The starting design was a nanobody modelled against a bacterial phage head-tail adapter protein.

Target sequence: MRKSRTGKMNTIICFWEYQPHKGPEPGDEEKVILYKARAEVYDPSKKDLEILNGKGTKKAVTVVIRDTRGDYIPSNKHYVEIDDYRLQGKWNIIDVRNDISENRFITIILGMIDDV

Starting nanobody: QVQLQESGGGLVQAGGSLRLSCAASGNTLSIGATGWYRQAPGKERELVASIAGFTTTYYADSVKGRFTISRDNAKNTVYLQMNSLKPEDTAVYYCAAQAIGQRYRRGGGEGYYNYWGQGTQVTVSS

Predicted structure:
């Protein structure tokens, strides 16, 4: 995996999903923010692209966050938004790698499907 | 704990513009969605615009095309740009923010937001 420009957790990301409408906005479903964290963001690596199968994928990125300690459990049904102008869009969670030995960090592989 | 401070209100002629700011302080990573409400005299408070995450926005029909909500995470600030103002836009405008991880209270509406600012007056003269 090649490292990007960041070795610091300075990028804000949020985890979200669609839920049936519960907020004040009208509509049948709404975007609900599940968790927000500072992250290290890495450029796509060859390994990350292979996990995504490469097919139909526009972009891949790896993010690392501190362990959530159960406050939020990442799921491949959740989406991620990254606060970086180069990485805007709806990111799918492809793989979640917990640091079981130290329980300090979670590595998450993000991909963007080719649906424009 | 999060505190919200509105600014940017005032008196403006119909057709004019104002930009409201909502500055957040404290544990800003606990903020999910941010919205703007307004309350005119004698009327119920209504949702005007909201932003979830970084880019997902909502606008009330009465303000679509005239108002724009945006954010600047570096300043922990959410803005409401109000263009083509009309006398019926006269109200106290409130900034509100959702706490992530708090159970949603039944009843929807204002109970969805956990933090509220003090409000800023916008007056649009004919």
């Amino acid at each position: 995996m090649r490292k990007s420009r960041t070795g610091k957790m300075n990028t804000i990301i949020c985890f979200w999903e669609y839920q049936p409408h519960k907020g004040p906005e009208p509509g049948d479903e709404e975007k609900v923010i599940l968790y927000k964290a500072r992250a290290e963001v890495y450029d796509p690596s060859k390994k990350d692209l292979e996990i995504l199968n490469g097919k139909g994928t526009k972009k891949a990125v790896t993010v690392v966050i501190r362990d959530t300690r159960g406050d939020y459990i990442p799921s491949n049904k959740h989406y991620v938004e990254i606060d970086d102008y180069r990485l805007q869009g709806k990111w799918n969670i492809i793989d979640v790698r917990n640091d079981i030995s130290e329980n300090r960090f979670i590595t998450i592989i993000l991909g963007m499907i080719d649906d424009v | 704990q999060v505190q919200l401070q509105e600014s940017g209100g005032g008196l403006v002629q119909a057709g004019g513009s104002l930009r409201l700011s909502c500055a957040a302080s404290g544990n800003t990573l606990s903020i999910g969605a941010t919205g703007w409400y307004r309350q005119a005299p004698g009327k119920e408070r209504e949702l005007v615009a909201s932003i979830a995450g970084f880019t997902t926005t909502y606008y009330a029909d009465s303000v679509k095309g005239r108002f724009t909500i945006s954010r600047d995470n570096a300043k922990n600030t959410v803005y409401l740009q109000m263009n083509s103002l009309k006398p019926e836009d006269t109200a106290v405008y409130y900034c509100a923010a959702q706490a992530i991880g708090q159970r949603y209270r039944r009843g929807g509406g204002e109970g969805y937001y956990n933090y509220w600012g003090q409000g800023t007056q916008v007056t649009v003269s004919s």

Residues are numbered sequentially along each chain, without an antibody numbering scheme. All structures and binding effects here are computational estimates that experiments would have to confirm.

The nanobody sat against the target's strands. In CDR2, Phe54 lay on target residues Ile12 to Cys14 and Glu81 to Asp83, while Thr55 and Thr56 hydrogen-bonded to target Glu81 and Lys31, respectively. Leu29 and Ile31 of CDR1 met target Lys36, and Ile100 of CDR3 rested on target Ile33, Tyr35 and Lys36. Framework residues reached target Glu25 and Asp83.

Each trial changed the nanobody and was compared with the parent, the best design up to that point.

## Trial 1: positions 32 and 112

Glutamate in place of Gly32, with methionine in place of Tyr112, was predicted to be strongly deleterious. Gly32 in CDR1 had grazed target Ile33, and Tyr112 in CDR3 had grazed target Glu30. The variant could not be placed reliably. A charged side chain may fit poorly beside a hydrophobic isoleucine, but neither change was tested alone.

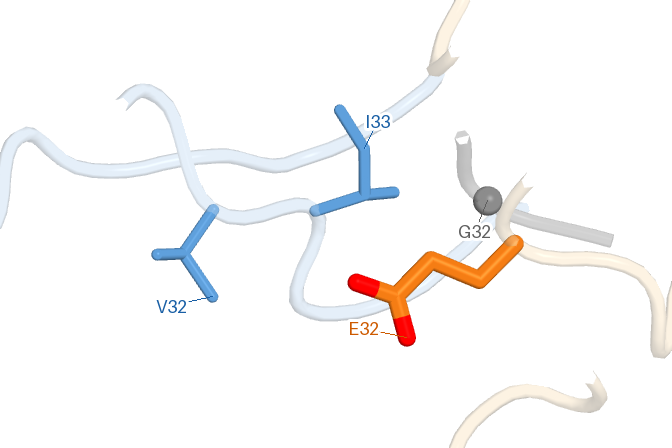
Glutamate in place of Gly32 near target Val32 and Ile33, with the old side chain gray, the new one orange and target residues blue. Each close-up shows one of several predicted models, with close polar atoms joined by dashes; the discussion ignores those that don't recur across predictions.

## Trial 2: positions 56 and 104

Histidine in place of Thr56 and glycine in place of Tyr104 were together predicted to be neutral. His56 still leaned on target Lys31 but lacked threonine's hydrogen bond, while the nanobody's Tyr112 gained one to target Glu30. Position 104, in CDR3, had no lasting contact either way. The lost bond was apparently dispensable or compensated, and the parent stayed.

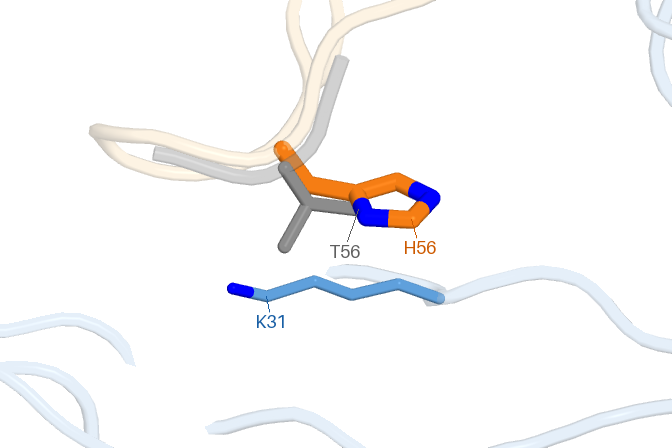
Histidine in place of Thr56, beside target Lys31.

## Trial 3: positions 31 and 54

Arginine in place of Ile31, combined with histidine in place of Phe54, was predicted to be strongly deleterious. No dependable binding arrangement emerged. Ile31 had bonded through its backbone to target Lys36, which an arginine might repel. Histidine is also more polar than phenylalanine and may suit the patch around target Ile12 and Ile82 less well.

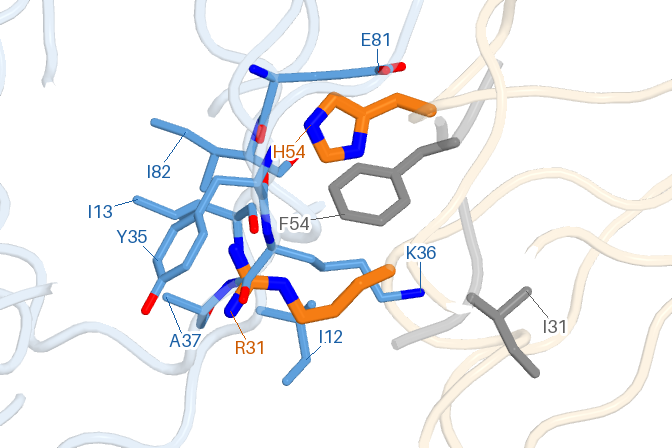
Arginine in place of Ile31 and histidine in place of Phe54, laid onto the parent's pose near target Ile12, Lys36, Glu81 and Ile82.

## Trial 4: positions 100 and 112

Valine in place of Ile100, with asparagine in place of Tyr112, was predicted to be beneficial. The shorter valine kept target Ile33 and Lys36 but released Tyr35, and Asn112 had no persistent partner. Elsewhere, the nanobody's Asn73 reached target Ile12, and its Arg103 hydrogen-bonded to the backbone of target Pro20. Smaller side chains may have let CDR3 settle better. Both changes were carried forward.

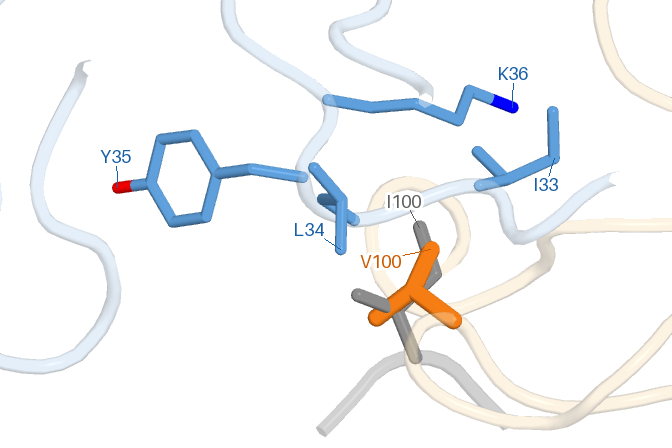
Valine in place of Ile100, beside target Ile33, Tyr35 and Lys36.

## Trial 5: positions 100 and 104

The pairing of isoleucine in place of Val100 and tryptophan in place of Tyr104 was predicted to be deleterious. Ile100 touched target Ile33 but not Lys36, and the nanobody's Arg103 lost its bond to target Pro20. Trp104 preserved a backbone hydrogen bond to target Lys31 that Tyr104 made in this parent. The result fitted a preference for valine, although the bulky tryptophan could have contributed.

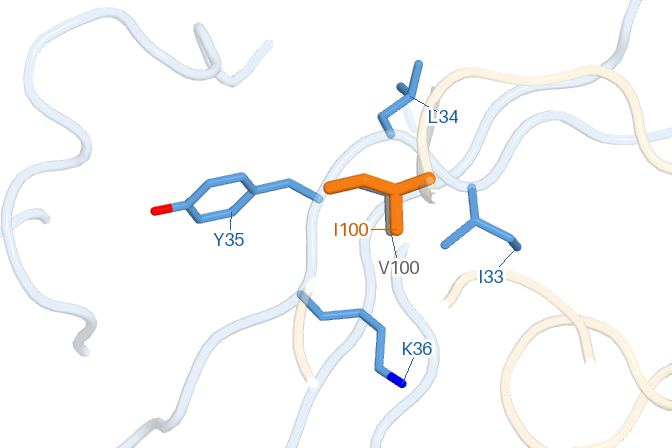
Isoleucine in place of Val100, beside target Ile33 and Lys36.

## Trial 6: positions 29 and 104

Aspartate in place of Leu29 and asparagine in place of Tyr104 were predicted to be strongly deleterious. Leu29 had rested on target Ile12 and Lys36, whereas Asp29 only brushed the lysine despite their opposite charges. Asn104 lost the backbone bond to target Lys31 and just reached Gln19.

The nanobody shifted, gaining contacts with target Glu25 and Pro26. Its Arg71 lost a salt bridge to target Asp83, and its Arg103 left target Gln19. Removing a hydrophobic support from CDR1 may have helped dislodge it.

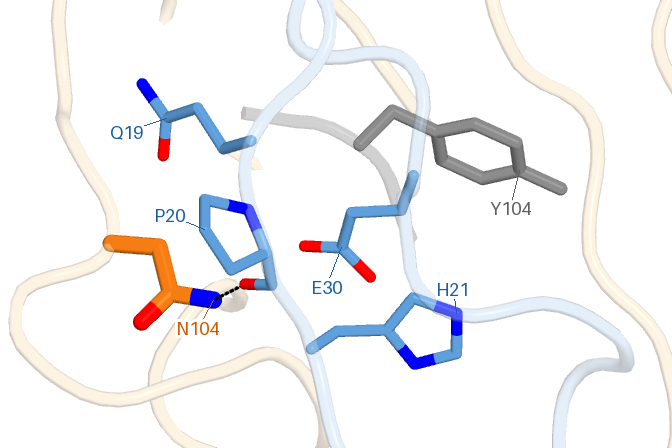
Asparagine in place of Tyr104 near target Gln19, Pro20, His21 and Glu30, with the old binder laid onto the new pose.

## Trial 7: positions 56 and 109

With phenylalanine in place of Thr56 and serine in place of Gly109, the effect was predicted to be beneficial. Phe56 gave up the hydrogen bond to target Lys31 but spread across Trp16, Lys31, Ile33 and Glu81. An aromatic ring can cover both hydrophobic residues and the carbon stems of charged ones. Position 109, in CDR3, made no steady contact before or after, so the ring was the likelier cause. This variant became the parent.

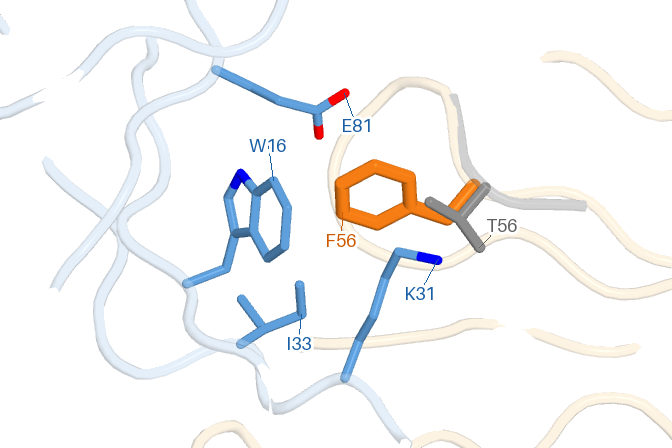
Phenylalanine in place of Thr56, among target Trp16, Lys31, Ile33 and Glu81.

## Trial 8: positions 52 and 55

Arginine in place of Ala52, together with alanine in place of Thr55, was predicted to be strongly deleterious. Arg52 kept alanine's contact with target Ile33 and added a salt bridge to Glu25. Ala55, lacking a hydroxyl, held target Glu81 only through its backbone. In CDR3, Arg103 parted from target Pro20 and Lys22, and Tyr104 from target Lys31. The new salt bridge apparently could not repay these losses.

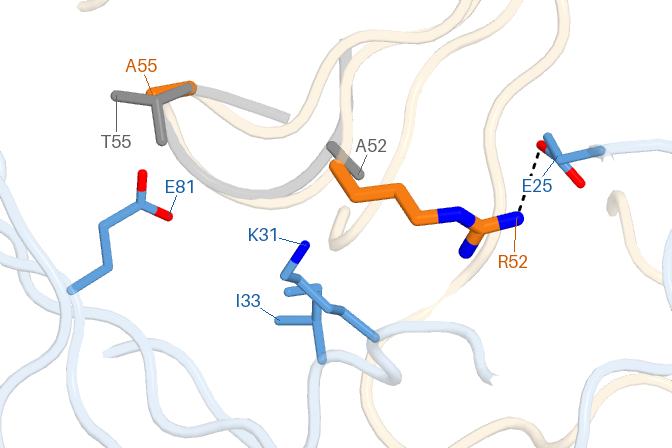
Arginine in place of Ala52 and alanine in place of Thr55, near target Glu25, Lys31, Ile33 and Glu81.

## Trial 9: positions 110 and 111

A neutral effect was predicted for arginine in place of Glu110 and glutamate in place of Gly111. Neither CDR3 position held the target before or after, which probably explained why rearranging charge there mattered little. The parent was kept.

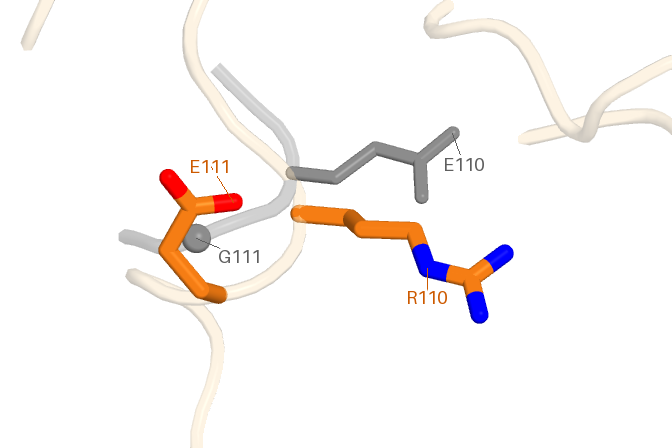
Arginine in place of Glu110 and glutamate in place of Gly111, with no target residue close enough to draw.

## Trial 10: positions 29 and 56

Aspartate in place of Leu29, this time with lysine in place of Phe56, was predicted to be strongly deleterious. The model found no convincing pose. Leu29 had lain against target Lys36, and Phe56 against the patch around target Trp16 and Ile33. Putting charges at both hydrophobic contacts plausibly removed too much support.

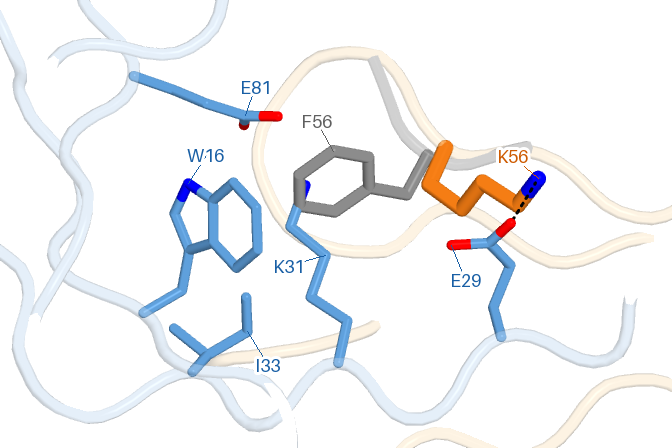
Lysine in place of Phe56, near target Trp16, Lys31, Ile33 and Glu81.

## Trial 11: positions 55 and 56

Serine in place of Thr55 and lysine in place of Phe56 were also predicted to be strongly deleterious. Ser55 kept both kinds of hydrogen bond to target Glu81, though not threonine's packing. Lys56 retained only target Lys31, a residue of like charge. The nanobody's Arg71 lost its salt bridge to target Asp83 and ended up near the positive Lys36. Since the serine change was conservative, loss of the ring was the likelier cause.

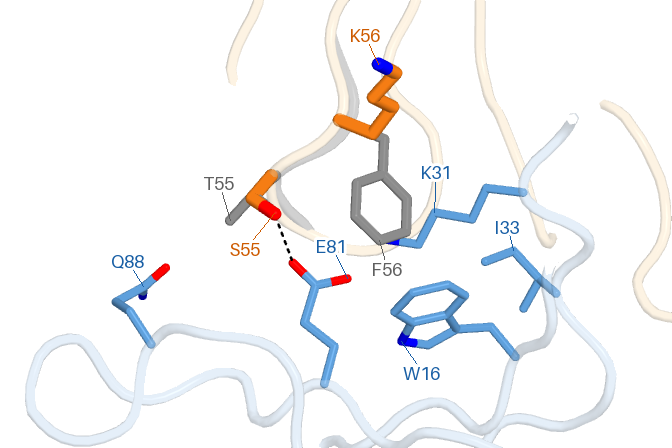
Serine in place of Thr55 and lysine in place of Phe56, near target Trp16, Lys31, Ile33 and Glu81.

## Trial 12: positions 54 and 100

For threonine in place of Phe54 with leucine in place of Val100, the prediction was strongly deleterious. Thr54 hydrogen-bonded to target Glu81 but lost all of the ring's packing, and neighbouring Phe56 slipped off target Ile33 and Glu81. Leu100 touched the same residues as valine had. This suggested that a polar bond was a poor substitute for broad coverage at position 54.

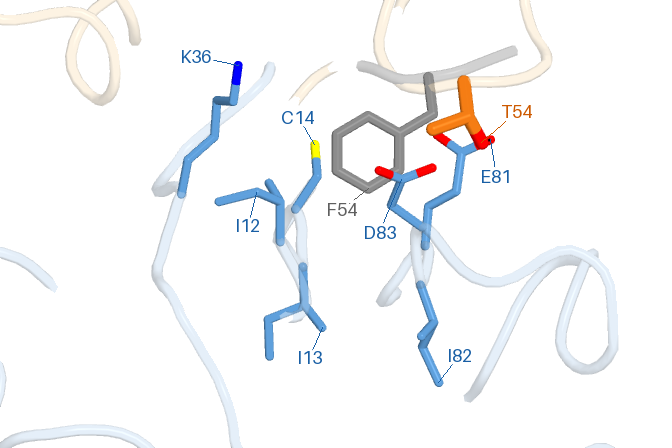
Threonine in place of Phe54, beside target Ile12 to Cys14 and Glu81 to Asp83.

## Trial 13: positions 53 and 105

Isoleucine in place of Gly53, alongside lysine in place of Arg105, was predicted to be strongly deleterious. Glycine had only skimmed the surface, whereas Ile53 pressed on target Trp16, Ile33 and Glu81. However, the nanobody's Phe54 lost target Ile12 and Ile13, and its Ala52 lost target Ile33. In CDR3, Lys105 kept the salt bridge to target Glu30 but not the hydrogen bond to His21. The added bulk may have wedged CDR2 away from the target.

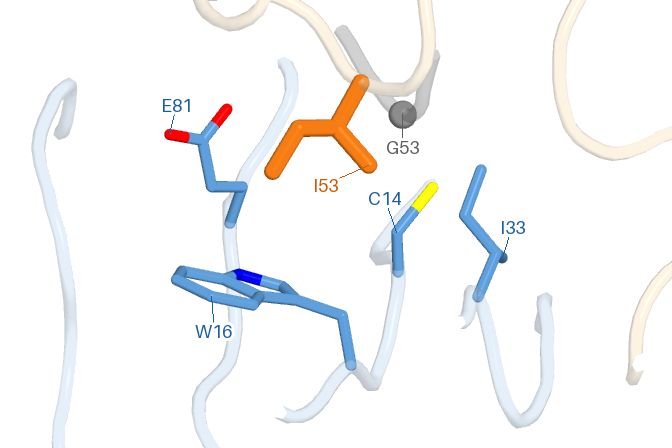
Isoleucine in place of Gly53, among target Cys14, Trp16, Ile33 and Glu81.

## Trial 14: positions 29 and 54

Alanine in place of Leu29 and leucine in place of Phe54 were predicted to be deleterious. Ala29 scarcely reached target Lys36, and the nanobody's Val100 lost that residue too. Leu54 kept target Cys14 and Glu81 to Asp83 but fell short of Ile12 and Ile13. Both replacements were nonpolar, so size and shape seemed to matter as well.

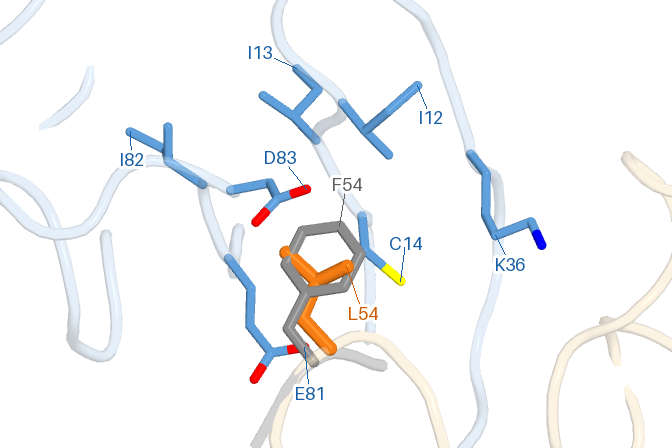
Leucine in place of Phe54, beside target Ile12 to Cys14 and Glu81 to Asp83.

## Trial 15: positions 53 and 56

The combination of valine in place of Gly53 and lysine in place of Phe56 was predicted to be strongly deleterious. No reliable pose remained. Both positions had faced target Ile33 and Glu81. Because Lys56 had already appeared in much poorer variants, this trial said little about valine itself.

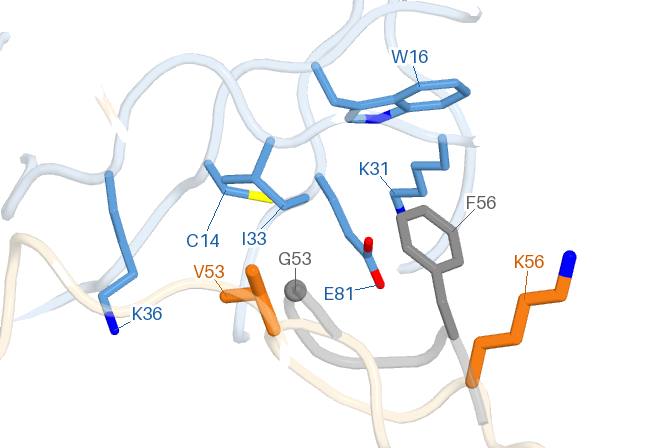
Valine in place of Gly53 and lysine in place of Phe56, near target Cys14, Trp16, Lys31, Ile33 and Glu81.

## Trial 16: positions 53 and 102

Phenylalanine in place of Gly53, with valine in place of Gln102, was predicted to be strongly deleterious. Phe53 covered target Trp16, Lys31, Ile33 and Glu81, the patch Phe56 had occupied. Phe56 lost its contact with target Glu81, and Thr55 lost its backbone bond to the same residue. Position 102, in CDR3, remained marginal. Again, a side chain at position 53 seemed to gain contacts at its neighbours' expense.

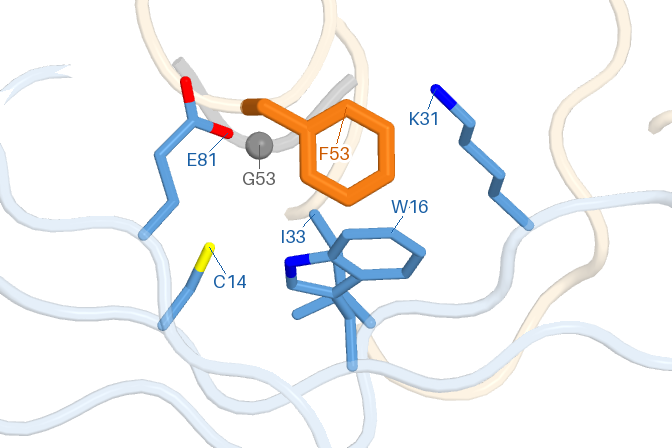
Phenylalanine in place of Gly53, among target Trp16, Lys31, Ile33 and Glu81.

## Trial 17: positions 106 and 108

Proline in place of Arg106 and tyrosine in place of Gly108 were predicted to be beneficial. Neither CDR3 position had a steady target partner before or after, so contacts did not explain the gain. Adding proline and removing glycine both restrict a backbone and might have steadied the loop. Both changes were kept.

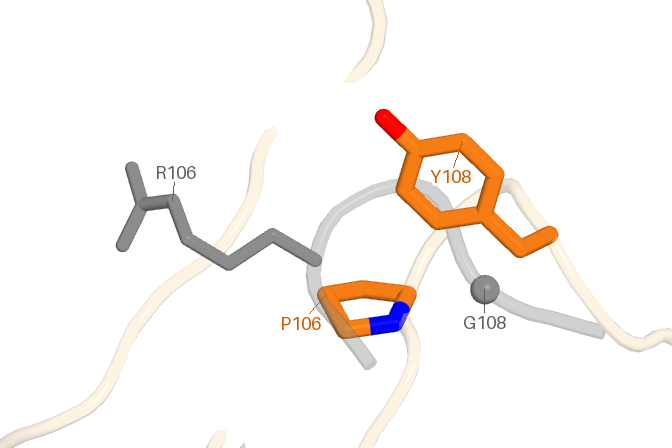
Proline in place of Arg106 and tyrosine in place of Gly108, with no target residue close enough to draw.

## What the predictions favored

The design from trial 17 was the best overall, with a confidently modelled interface and a large predicted improvement over the start. It carried Phe56, Val100, Pro106, Tyr108, Ser109 and Asn112.

Final nanobody: QVQLQESGGGLVQAGGSLRLSCAASGNTLSIGATGWYRQAPGKERELVASIAGFTFTYYADSVKGRFTISRDNAKNTVYLQMNSLKPEDTAVYYCAAQAVGQRYRPGYSEGNYNYWGQGTQVTVSS

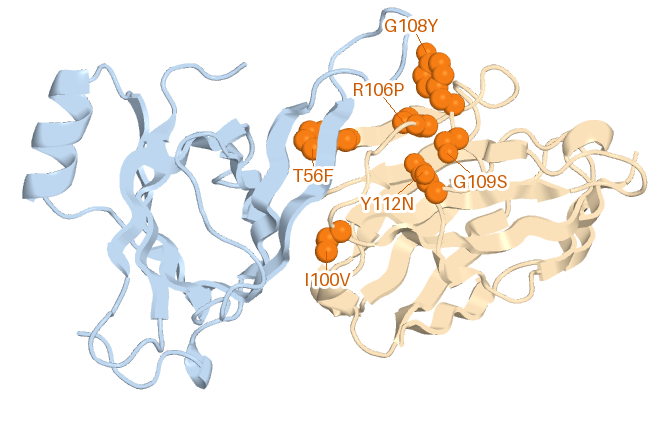
The final complex, with the target pale blue, the binder pale orange and side chains that differ from the start as orange spheres.

Changes always came in pairs, so preferences at single positions remained inferences. In CDR2, the predictions favored two aromatic rings: Phe54 over target Ile12 to Cys14 and Glu81 to Asp83, and Phe56 over target Trp16, Lys31, Ile33 and Glu81. Around them, they favored a small Ala52, glycine at 53, and Thr55 offering a hydroxyl to target Glu81. In CDR1, hydrophobic Leu29 and the backbone of Ile31 held target Lys36, while framework Arg71 and Asn73 engaged target Asp83.

In CDR3, a compact Val100 was favored against target Ile33. The backbones of Gly101 and Tyr104 bonded to those of target Ile33 and Lys31. Positively charged Arg103 and Arg105 paired with target Glu30, and Arg103 also reached target Gln19, Pro20 and Lys22.

The predictions argued against charge at nanobody positions 29 and 56, smaller or more polar residues at 54, and added bulk at 52 or 53. New salt bridges or packing contacts were not favored when they came at the cost of this existing fit.